# Nanobody design against a STAS domain-containing protein

The target was a STAS domain-containing protein, of which the sequence used here may represent a single domain. The site combined helical surface, strand residues and neighboring loops, and extended to the C-terminal end of the chain.

Target sequence: MVTKKISNDEAFTIERHGDVTVITATPALEKLSFRLEEQAADLILEPIRRQDAPLIVFDLSRVNYFGSMFLALLIRTWKLATASGGSMAISGVTARTRELLRVTSLDIVWPIYDTRSEAVAALELD

The starting binder was a 114-residue nanobody (VHH): DVQLQESGGGLVQAGGSLRLSCAASGSLLSFFLVGWWRQAPGKEREFVARINNVGRTYLADSVKGRFTISIDSAENTLALQMNRLKPEDTAVYYCFAIDRGNYWGQGTQVTVSS

Predicted starting complex, target first:
Amino acid sequence: MVTKKISNDEAFTIERHGDVTVITATPALEKLSFRLEEQAADLILEPIRRQDAPLIVFDLSRVNYFGSMFLALLIRTWKLATASGGSMAISGVTARTRELLRVTSLDIVWPIYDTRSEAVAALELD
Amino acid sequence: DVQLQESGGGLVQAGGSLRLSCAASGSLLSFFLVGWWRQAPGKEREFVARINNVGRTYLADSVKGRFTISIDSAENTLALQMNRLKPEDTAVYYCFAIDRGNYWGQGTQVTVSS
Repeated sequence: MVTKKISNDEAFTIERHGDVTVITATPALEKLSFRLEEQAADLILEPIRRQDAPLIVFDLSRVNYFGSMFLALLIRTWKLATASGGSMAISGVTARTRELLRVTSLDIVWPIYDTRSEAVAALELD
Repeated sequence: DVQLQESGGGLVQAGGSLRLSCAASGSLLSFFLVGWWRQAPGKEREFVARINNVGRTYLADSVKGRFTISIDSAENTLALQMNRLKPEDTAVYYCFAIDRGNYWGQGTQVTVSS
């Protein structure tokens, strides 16, 4: 069995929309292993650490489900963003990922939008 | 449905202070972001300050060191303490809150005379 290495192009895309940073997850993260979690965290968290009070949209439209390691990554990203005065929203959830966020009560902590465009507009206060 | 109501605006001389308040119909601590924007005559709305849902604040560069934002959880009010006011601070100040939607108050006028 070959362990696939995660890179920026394979795991996440990162875009800026004004003051909002959009992170789009790929299906590679649905089964994130312990070893790959640290690589993914470095790819996401390093750019966010350089921003003051970052406003993050984490777009989940390309994933149908995710395990505990990816959920931990979302929590780490949220804690990093909020510690400096920023925030994180979720967009594009499927029925399965919405239910996962509901049963873990993270839908109370993270605002959830149907689309990335709606989430960006809300956080830009437009 | 969330309702926001600003108060505390008025006329003040340059160098003076004002304290704005925003009352909300729901718990302010339950919003993801709450804060203040302002709009001067003939200008676009300008961000002033916000507090996120873990209590961290962020202020625009133009008001850092002069303005302070806080939540009084006992009174369920969002406050903006404005010190060392300048004529450039003259604007209508709007309270905002973000939940699953965006909510805005009706605004309160702040006028800073020279």

All structures and outcomes here were computed, and none was measured. Residues are numbered sequentially along each chain, without an antibody numbering scheme. Each candidate was built on and compared with the parent sequence, meaning the best design up to that point.

## CDR2 and the flanking loops

The first candidate carried N53Y in CDR2, where the binder's Asn53 had hydrogen-bonded to the backbone of target Val109. Predicted binding was greatly weakened relative to the parent sequence, and the model could not place the nanobody with confidence. A tyrosine ring probably could not reproduce a bond made at the reach of a short amide.

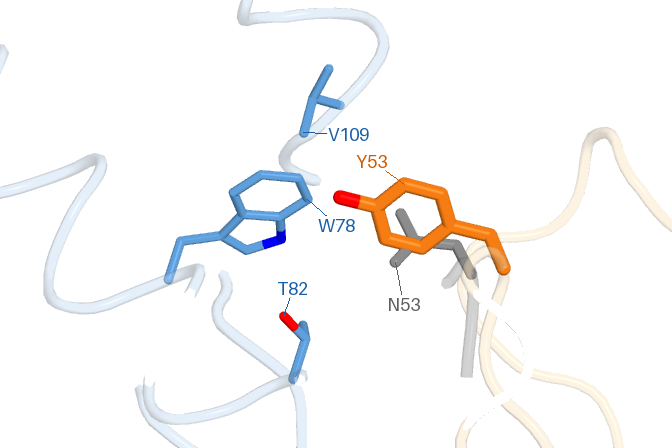
N53Y overlaid on the parent's pose near target Trp78, Thr82 and Val109, with the old side chain gray, the new one orange and target residues blue. Dashes in these pictures mark polar contacts in a single prediction; some don't hold up in repeat predictions, and the text doesn't count them.

N52S was paired with N102E. The binder's Asn52 had hydrogen-bonded to the backbone of target Thr82 and Gly86 and lain against Gly85, while Asn102 in CDR3 had touched target Ala122. The pair was predicted to leave a far poorer binder, with no reliable docking arrangement. Serine may have been too short to bridge those backbone groups, although the added glutamate could also have been responsible.

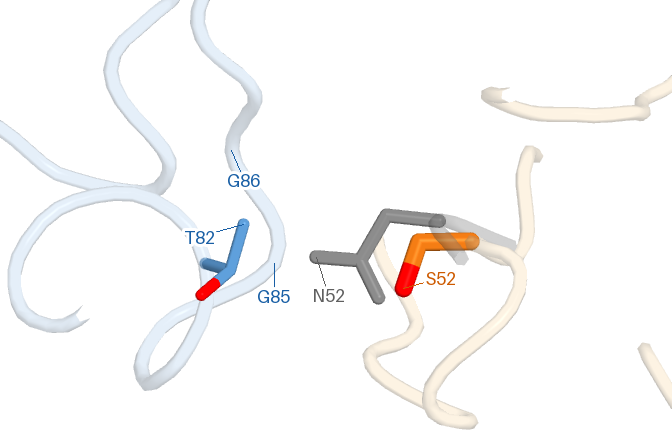
N52S overlaid on the parent's pose near target Thr82, Gly85 and Gly86.

The next candidate combined Y58I and R100Y. The binder's Tyr58 had rested on target Asp52 and Ala53, and its Arg100 had only grazed Asp107, Ile112 and Tyr113. Following these mutations, the nanobody was predicted to bind much more weakly, and its position became uncertain. Losing the flat ring at 58 was a plausible cause, but could not be separated from the change at 100.

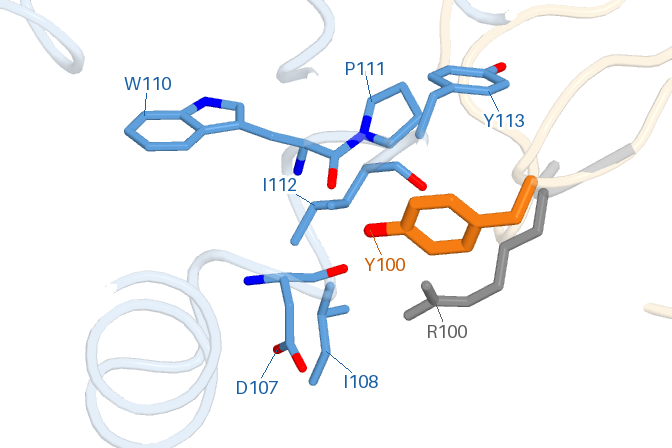
R100Y overlaid on the parent's pose near target Asp107, Ile112 and Tyr113.

## The Trp78 and Thr82 patch

V54T altered a CDR2 valine that had packed against target Trp78 and Thr82, both helical residues. The computed call was a large loss relative to the parent sequence, with no dependable pose. Threonine is almost the same shape as valine, with a hydroxyl replacing a methyl, so the result suggested that this patch needed a nonpolar partner.

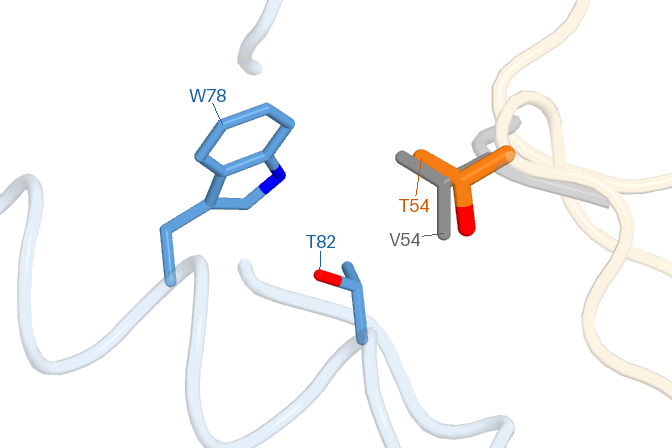
V54T overlaid on the parent's pose beside target Trp78 and Thr82.

V54Q replaced the same valine, and its contact with target Trp78 and Thr82, with a longer, flexible side chain. Against the parent sequence, it was predicted to give a much poorer binder, again without a convincing placement. Glutamine probably brought both a polar group and unwanted length to a spot that valine had filled compactly.

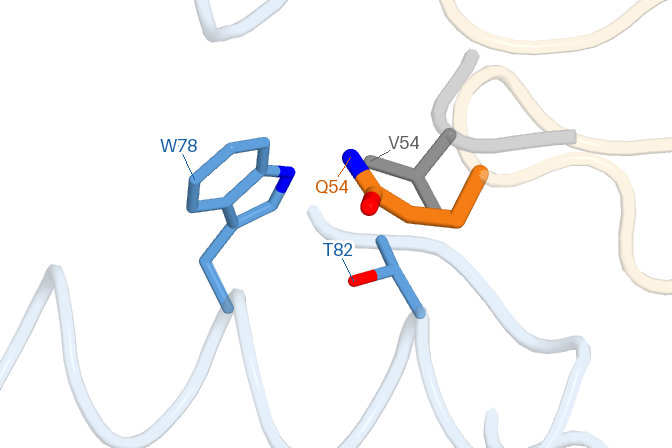
V54Q beside target Trp78 and Thr82.

V54N changed that valine again, together with F32W in CDR1, where Phe32 had lain across target Ile108, Val109, Trp110 and Pro111. With both mutations, modelled binding was far weaker and the complex was poorly defined. Asparagine fitted the pattern of polar replacements at 54, so the candidate said little about tryptophan at 32.

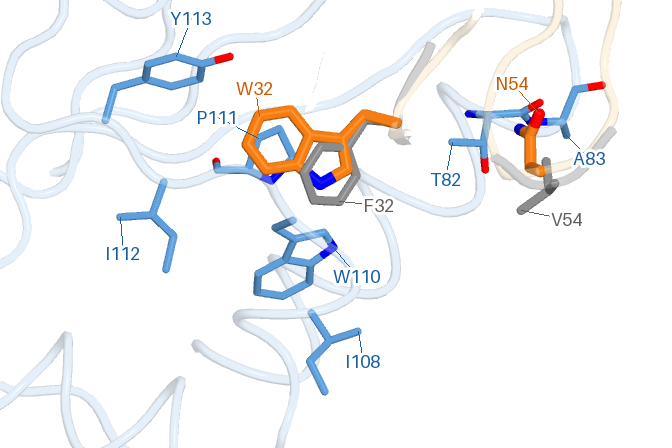
F32W and V54N overlaid on the parent's pose near target Thr82, Ile108, Trp110 and Pro111.

## The CDR3 rim and the helix end

D99L removed a CDR3 aspartate that had only brushed target Pro111 and Tyr113. Predicted binding improved relative to the parent sequence, and D99L was carried forward. Leu99 itself made just a glancing contact with target Pro111, and the binder's Leu33 lost its contact with target Ser87. The contacts did not explain the gain, though removing a charge near a largely nonpolar surface may have helped.

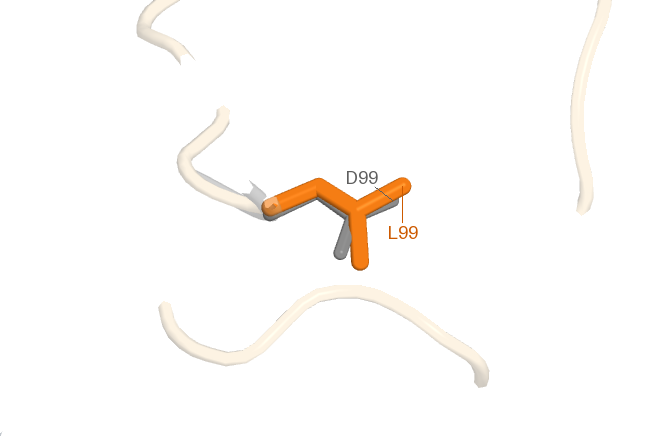
D99L, with no target residue close enough to be drawn.

N52R and V54I were then made together. They replaced the binder's asparagine bonded to the backbone of target Thr82 and Gly86, and its valine against Trp78 and Thr82. The pair was predicted to leave a far poorer binder, for which no trustworthy pose emerged. Both side chains grew, arginine considerably, so crowding was a reasonable guess. Whether isoleucine alone would fit remained open.

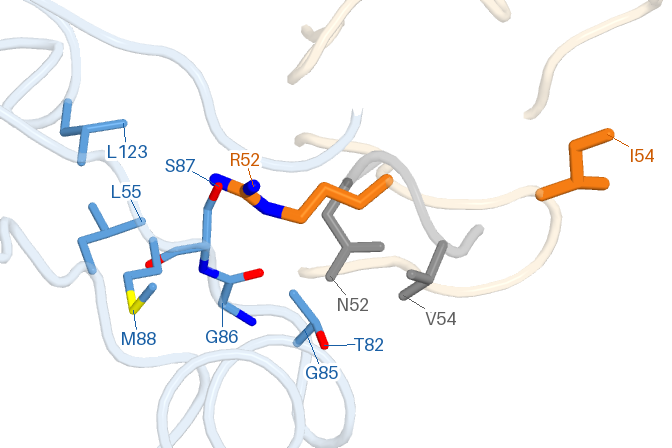
N52R and V54I overlaid on the parent's pose near target Thr82, Gly85, Gly86 and Ser87.

S30N in CDR1 was combined with R56N in CDR2. The binder's Ser30 had made no consistent target contact, while Arg56 had touched target Ala83 and hydrogen-bonded to its backbone. Following these mutations, the nanobody was predicted to bind much more strongly, and both joined D99L in the parent sequence.

Asn30 also had no consistent contact, but Asn56 hydrogen-bonded to the backbone of both target Thr82 and Ala83. Elsewhere, the binder's Asn52 gained packing on target Thr82, Tyr58 reached Gly85, and framework Arg45 formed a salt bridge with Asp126. Helix ends often expose backbone carbonyls, and a short amide may have met them while letting CDR2 sit closer. That made R56N the likelier contributor, although neither mutation was tested alone.

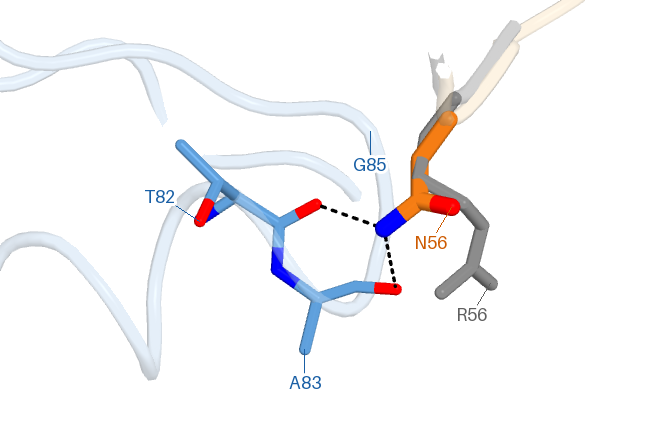
R56N beside target Thr82, Ala83 and Gly85.

## The C-terminal tail and the Pro111 surface

I98V trimmed a methyl group from a CDR3 isoleucine that had packed against target Leu125. The computed call was essentially unchanged relative to the parent sequence, which kept Ile98. Val98 only skimmed target Ala122, Leu123 and Leu125. The binder's Arg45 lost its bonds to target Leu125 and Asp126, and Phe32 lost Ile108. In exchange, Trp37 met target Asp126, and Leu99 and Arg100 gained backbone hydrogen bonds involving target Tyr113 and Ile112, respectively. These changes apparently balanced, suggesting that the Arg45 salt bridge was dispensable.

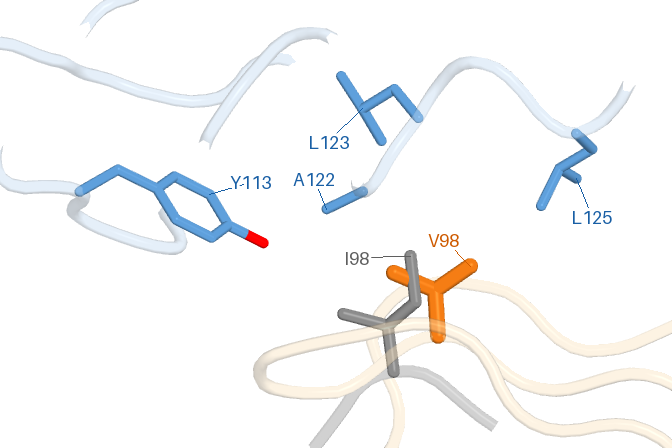
I98V near target Tyr113, Ala122, Leu123 and Leu125.

F32M exchanged the binder's aromatic ring over target Ile108 through Pro111 for a flexible chain. Against the parent sequence, it was predicted to make a poorer binder. Met32 kept target Pro111 but otherwise turned to Ser87 and Leu123. The Arg45 salt bridge disappeared, as did the binder's Asn52 packing on target Thr82 and its Tyr58 contact with Gly85. Asn56 gained packing on target Ala83, and Leu99 a backbone hydrogen bond to Tyr113, without making up the difference. The ring probably covered its patch in a way that methionine could not.

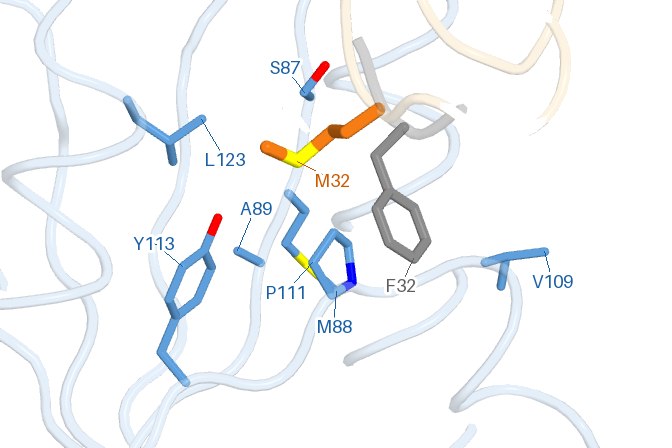
F32M near target Ser87, Val109, Pro111 and Leu123.

I98V returned alongside T57L. The binder's Ile98 had contacted target Leu125, and Thr57 in CDR2 had lain at the fringe of Ser84 and Gly85. With this pair, modelled binding was weaker. Leu57 remained just as peripheral, and Val98 only brushed the target. The Arg45 bonds and the Phe32 contact with target Ile108 were lost again, while the binder's Leu99 bonded to Tyr113 and Asn102 reached Leu125. Since I98V alone had been neutral, T57L was the probable liability, though its own contacts did not show why.

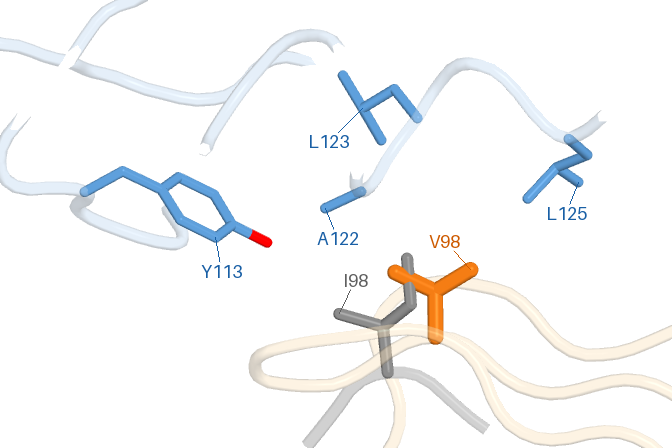
I98V near target Ala122, Leu123 and Leu125, in the candidate also carrying T57L.

I98T put a small polar residue in place of the isoleucine against target Leu125. Predicted binding was weakened relative to the parent sequence. Thr98 made only slight contact with target Ala122. The binder's Arg45 lost its bonds to the tail and Asn52 its packing on target Thr82, although the Leu99 bond to Tyr113 appeared again. Because similarly sized valine had been tolerated, the hydroxyl was the likely problem among these nonpolar neighbors.

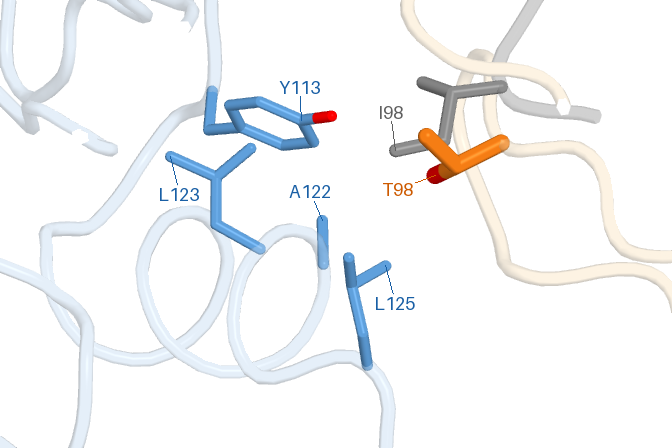
I98T near target Tyr113, Ala122, Leu123 and Leu125.

F32M and T57L were next combined, replacing the binder's ring on target Ile108 through Pro111 and its threonine near Ser84 and Gly85. Together they were predicted to leave a far poorer binder than the parent sequence. Met32 again shifted toward target Ser87 and Leu123, and Leu57 added no firm contact. The binder lost the Arg45 salt bridge, the Asn52 packing on target Thr82, and a hydrogen bond from Arg50 to the backbone of Gly85. The drop exceeded that for F32M alone, again implicating Leu57, perhaps through an effect on the shape of CDR2.

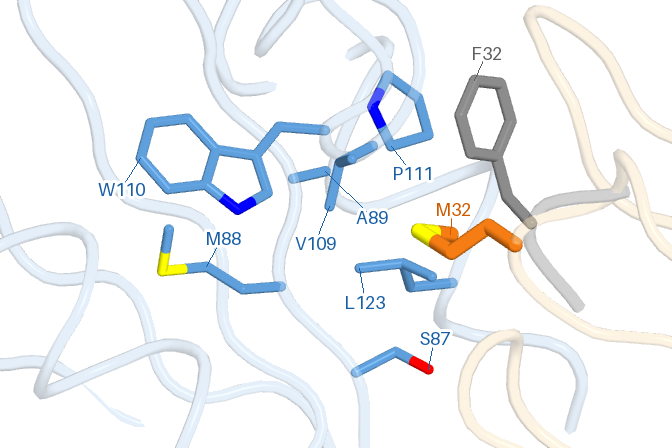
F32M near target Ser87, Val109, Pro111 and Leu123, in the candidate also carrying T57L.

## The Gly85 and Asp52 loops and adjoining contacts

N52D and N102D turned two binder amides into acids. Asn52 had packed on target Thr82 and Gly85 and bonded to the backbone of Thr82 and Gly86, while Asn102 had touched Ala122. Following these mutations, the nanobody was predicted to bind much more weakly, with no well-supported pose. Charged aspartate cannot donate hydrogen bonds to backbone carbonyls, which could explain a loss at 52. Asp102 may also have been repelled by the target's acidic tail.

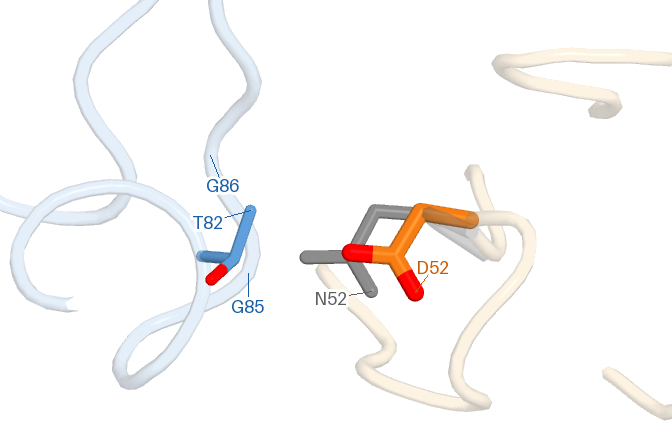
N52D overlaid on the parent's pose near target Thr82, Gly85 and Gly86.

Y58R placed a positive charge where the binder's tyrosine had covered target Asp52, Ala53 and Gly85. The computed call was a large loss relative to the parent sequence. Arg58 did form a salt bridge with target Asp52 and kept Ala53, but it no longer packed on Gly85, and Arg45 lost its bonds to the tail. An exposed charge pair was apparently a poor trade for a ring lying across the loops.

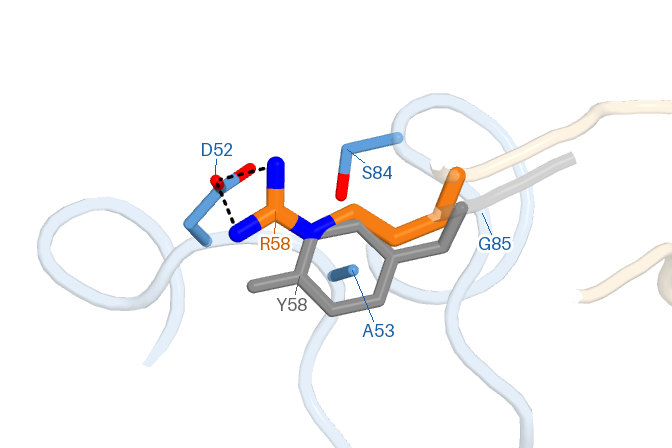
Y58R near target Asp52, Ala53, Ser84 and Gly85.

F32L and I98F removed the binder's ring from target Ile108 through Pro111 and introduced one where isoleucine had met Leu125. Against the parent sequence, they were predicted to give a much poorer binder, which could not be docked with confidence. Leucine may have covered too little at 32, or phenylalanine may have crowded the tail. Neither was tested separately.

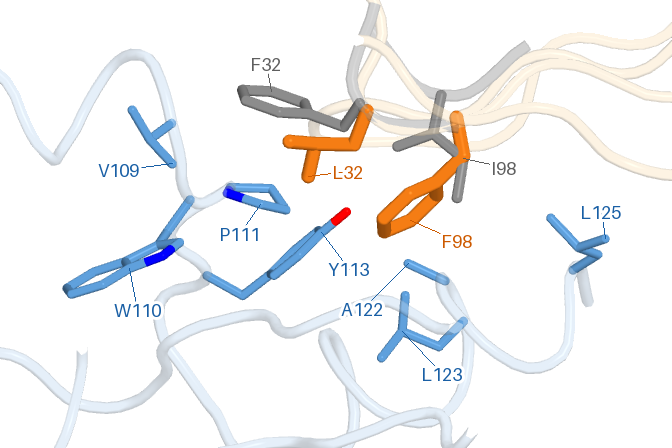
F32L and I98F overlaid on the parent's pose near target Val109, Pro111, Leu123 and Leu125.

Y58D substituted a short acid for the binder's ring on target Asp52, Ala53 and Gly85. Following this mutation, modelled binding was far weaker, and the binding mode was unresolved. Aspartate probably both gave up the ring's packing and repelled target Asp52.

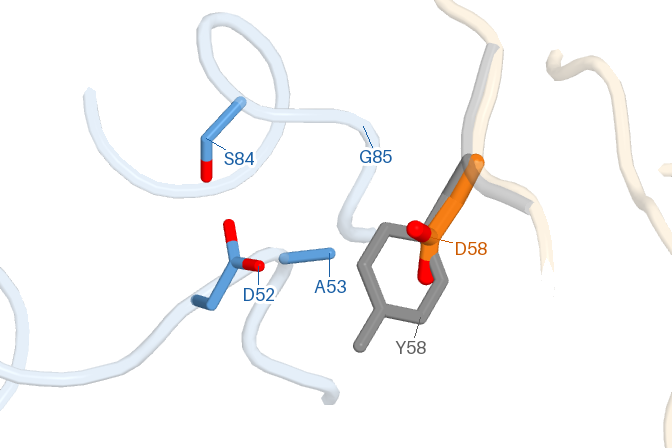
Y58D overlaid on the parent's pose near target Asp52, Ala53, Ser84 and Gly85.

## The resulting interface

The best design carried S30N, R56N and D99L. It was predicted to bind far better than the starting nanobody, although confidence in its modelled interface was only moderate.

Its sequence was: DVQLQESGGGLVQAGGSLRLSCAASGSLLNFFLVGWWRQAPGKEREFVARINNVGNTYLADSVKGRFTISIDSAENTLALQMNRLKPEDTAVYYCFAILRGNYWGQGTQVTVSS

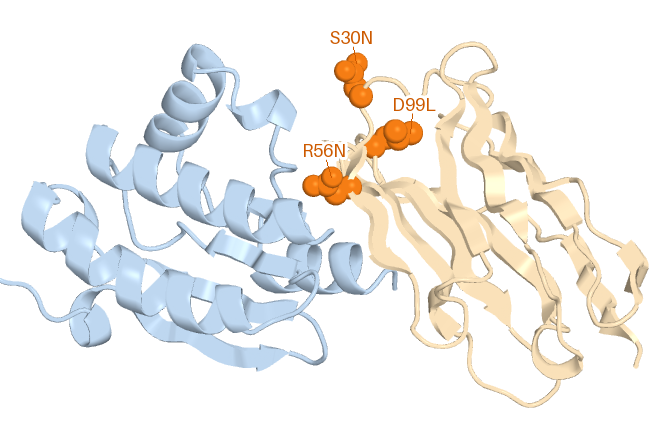
The final complex, with the target pale blue, the binder pale orange and side chains that differ from the start shown as orange spheres.

The predictions favored short amides in CDR2 that could bond to the target's backbone: Asn52 to Thr82 and Gly86, Asn53 to Val109, and Asn56 to Thr82 and Ala83. The evidence at 52 and 56 came only from paired mutations. The binder's Arg50 added backbone bonds to target Ala53 and Gly85.

Around those bonds, the models favored a compact, nonpolar Val54 against target Trp78 and Thr82, the Phe32 ring over Ile108 through Pro111, and the Tyr58 ring across Asp52, Ala53 and Gly85. Target Leu125 was surrounded by the binder's Trp37, Phe96, Ile98 and Trp104. Position 98 accepted isoleucine or valine, and leucine was preferred to aspartate at 99.

The predictions argued against polar residues at binder positions 54 and 98, tyrosine at 53, methionine at 32, leucine at 57, and either charge at 58. Salt bridges were a poor guide, since one was lost at no net cost and another appeared in a candidate predicted to bind far more weakly. Overall, the models favored close backbone hydrogen bonding, framed by nonpolar and aromatic side chains of the right size.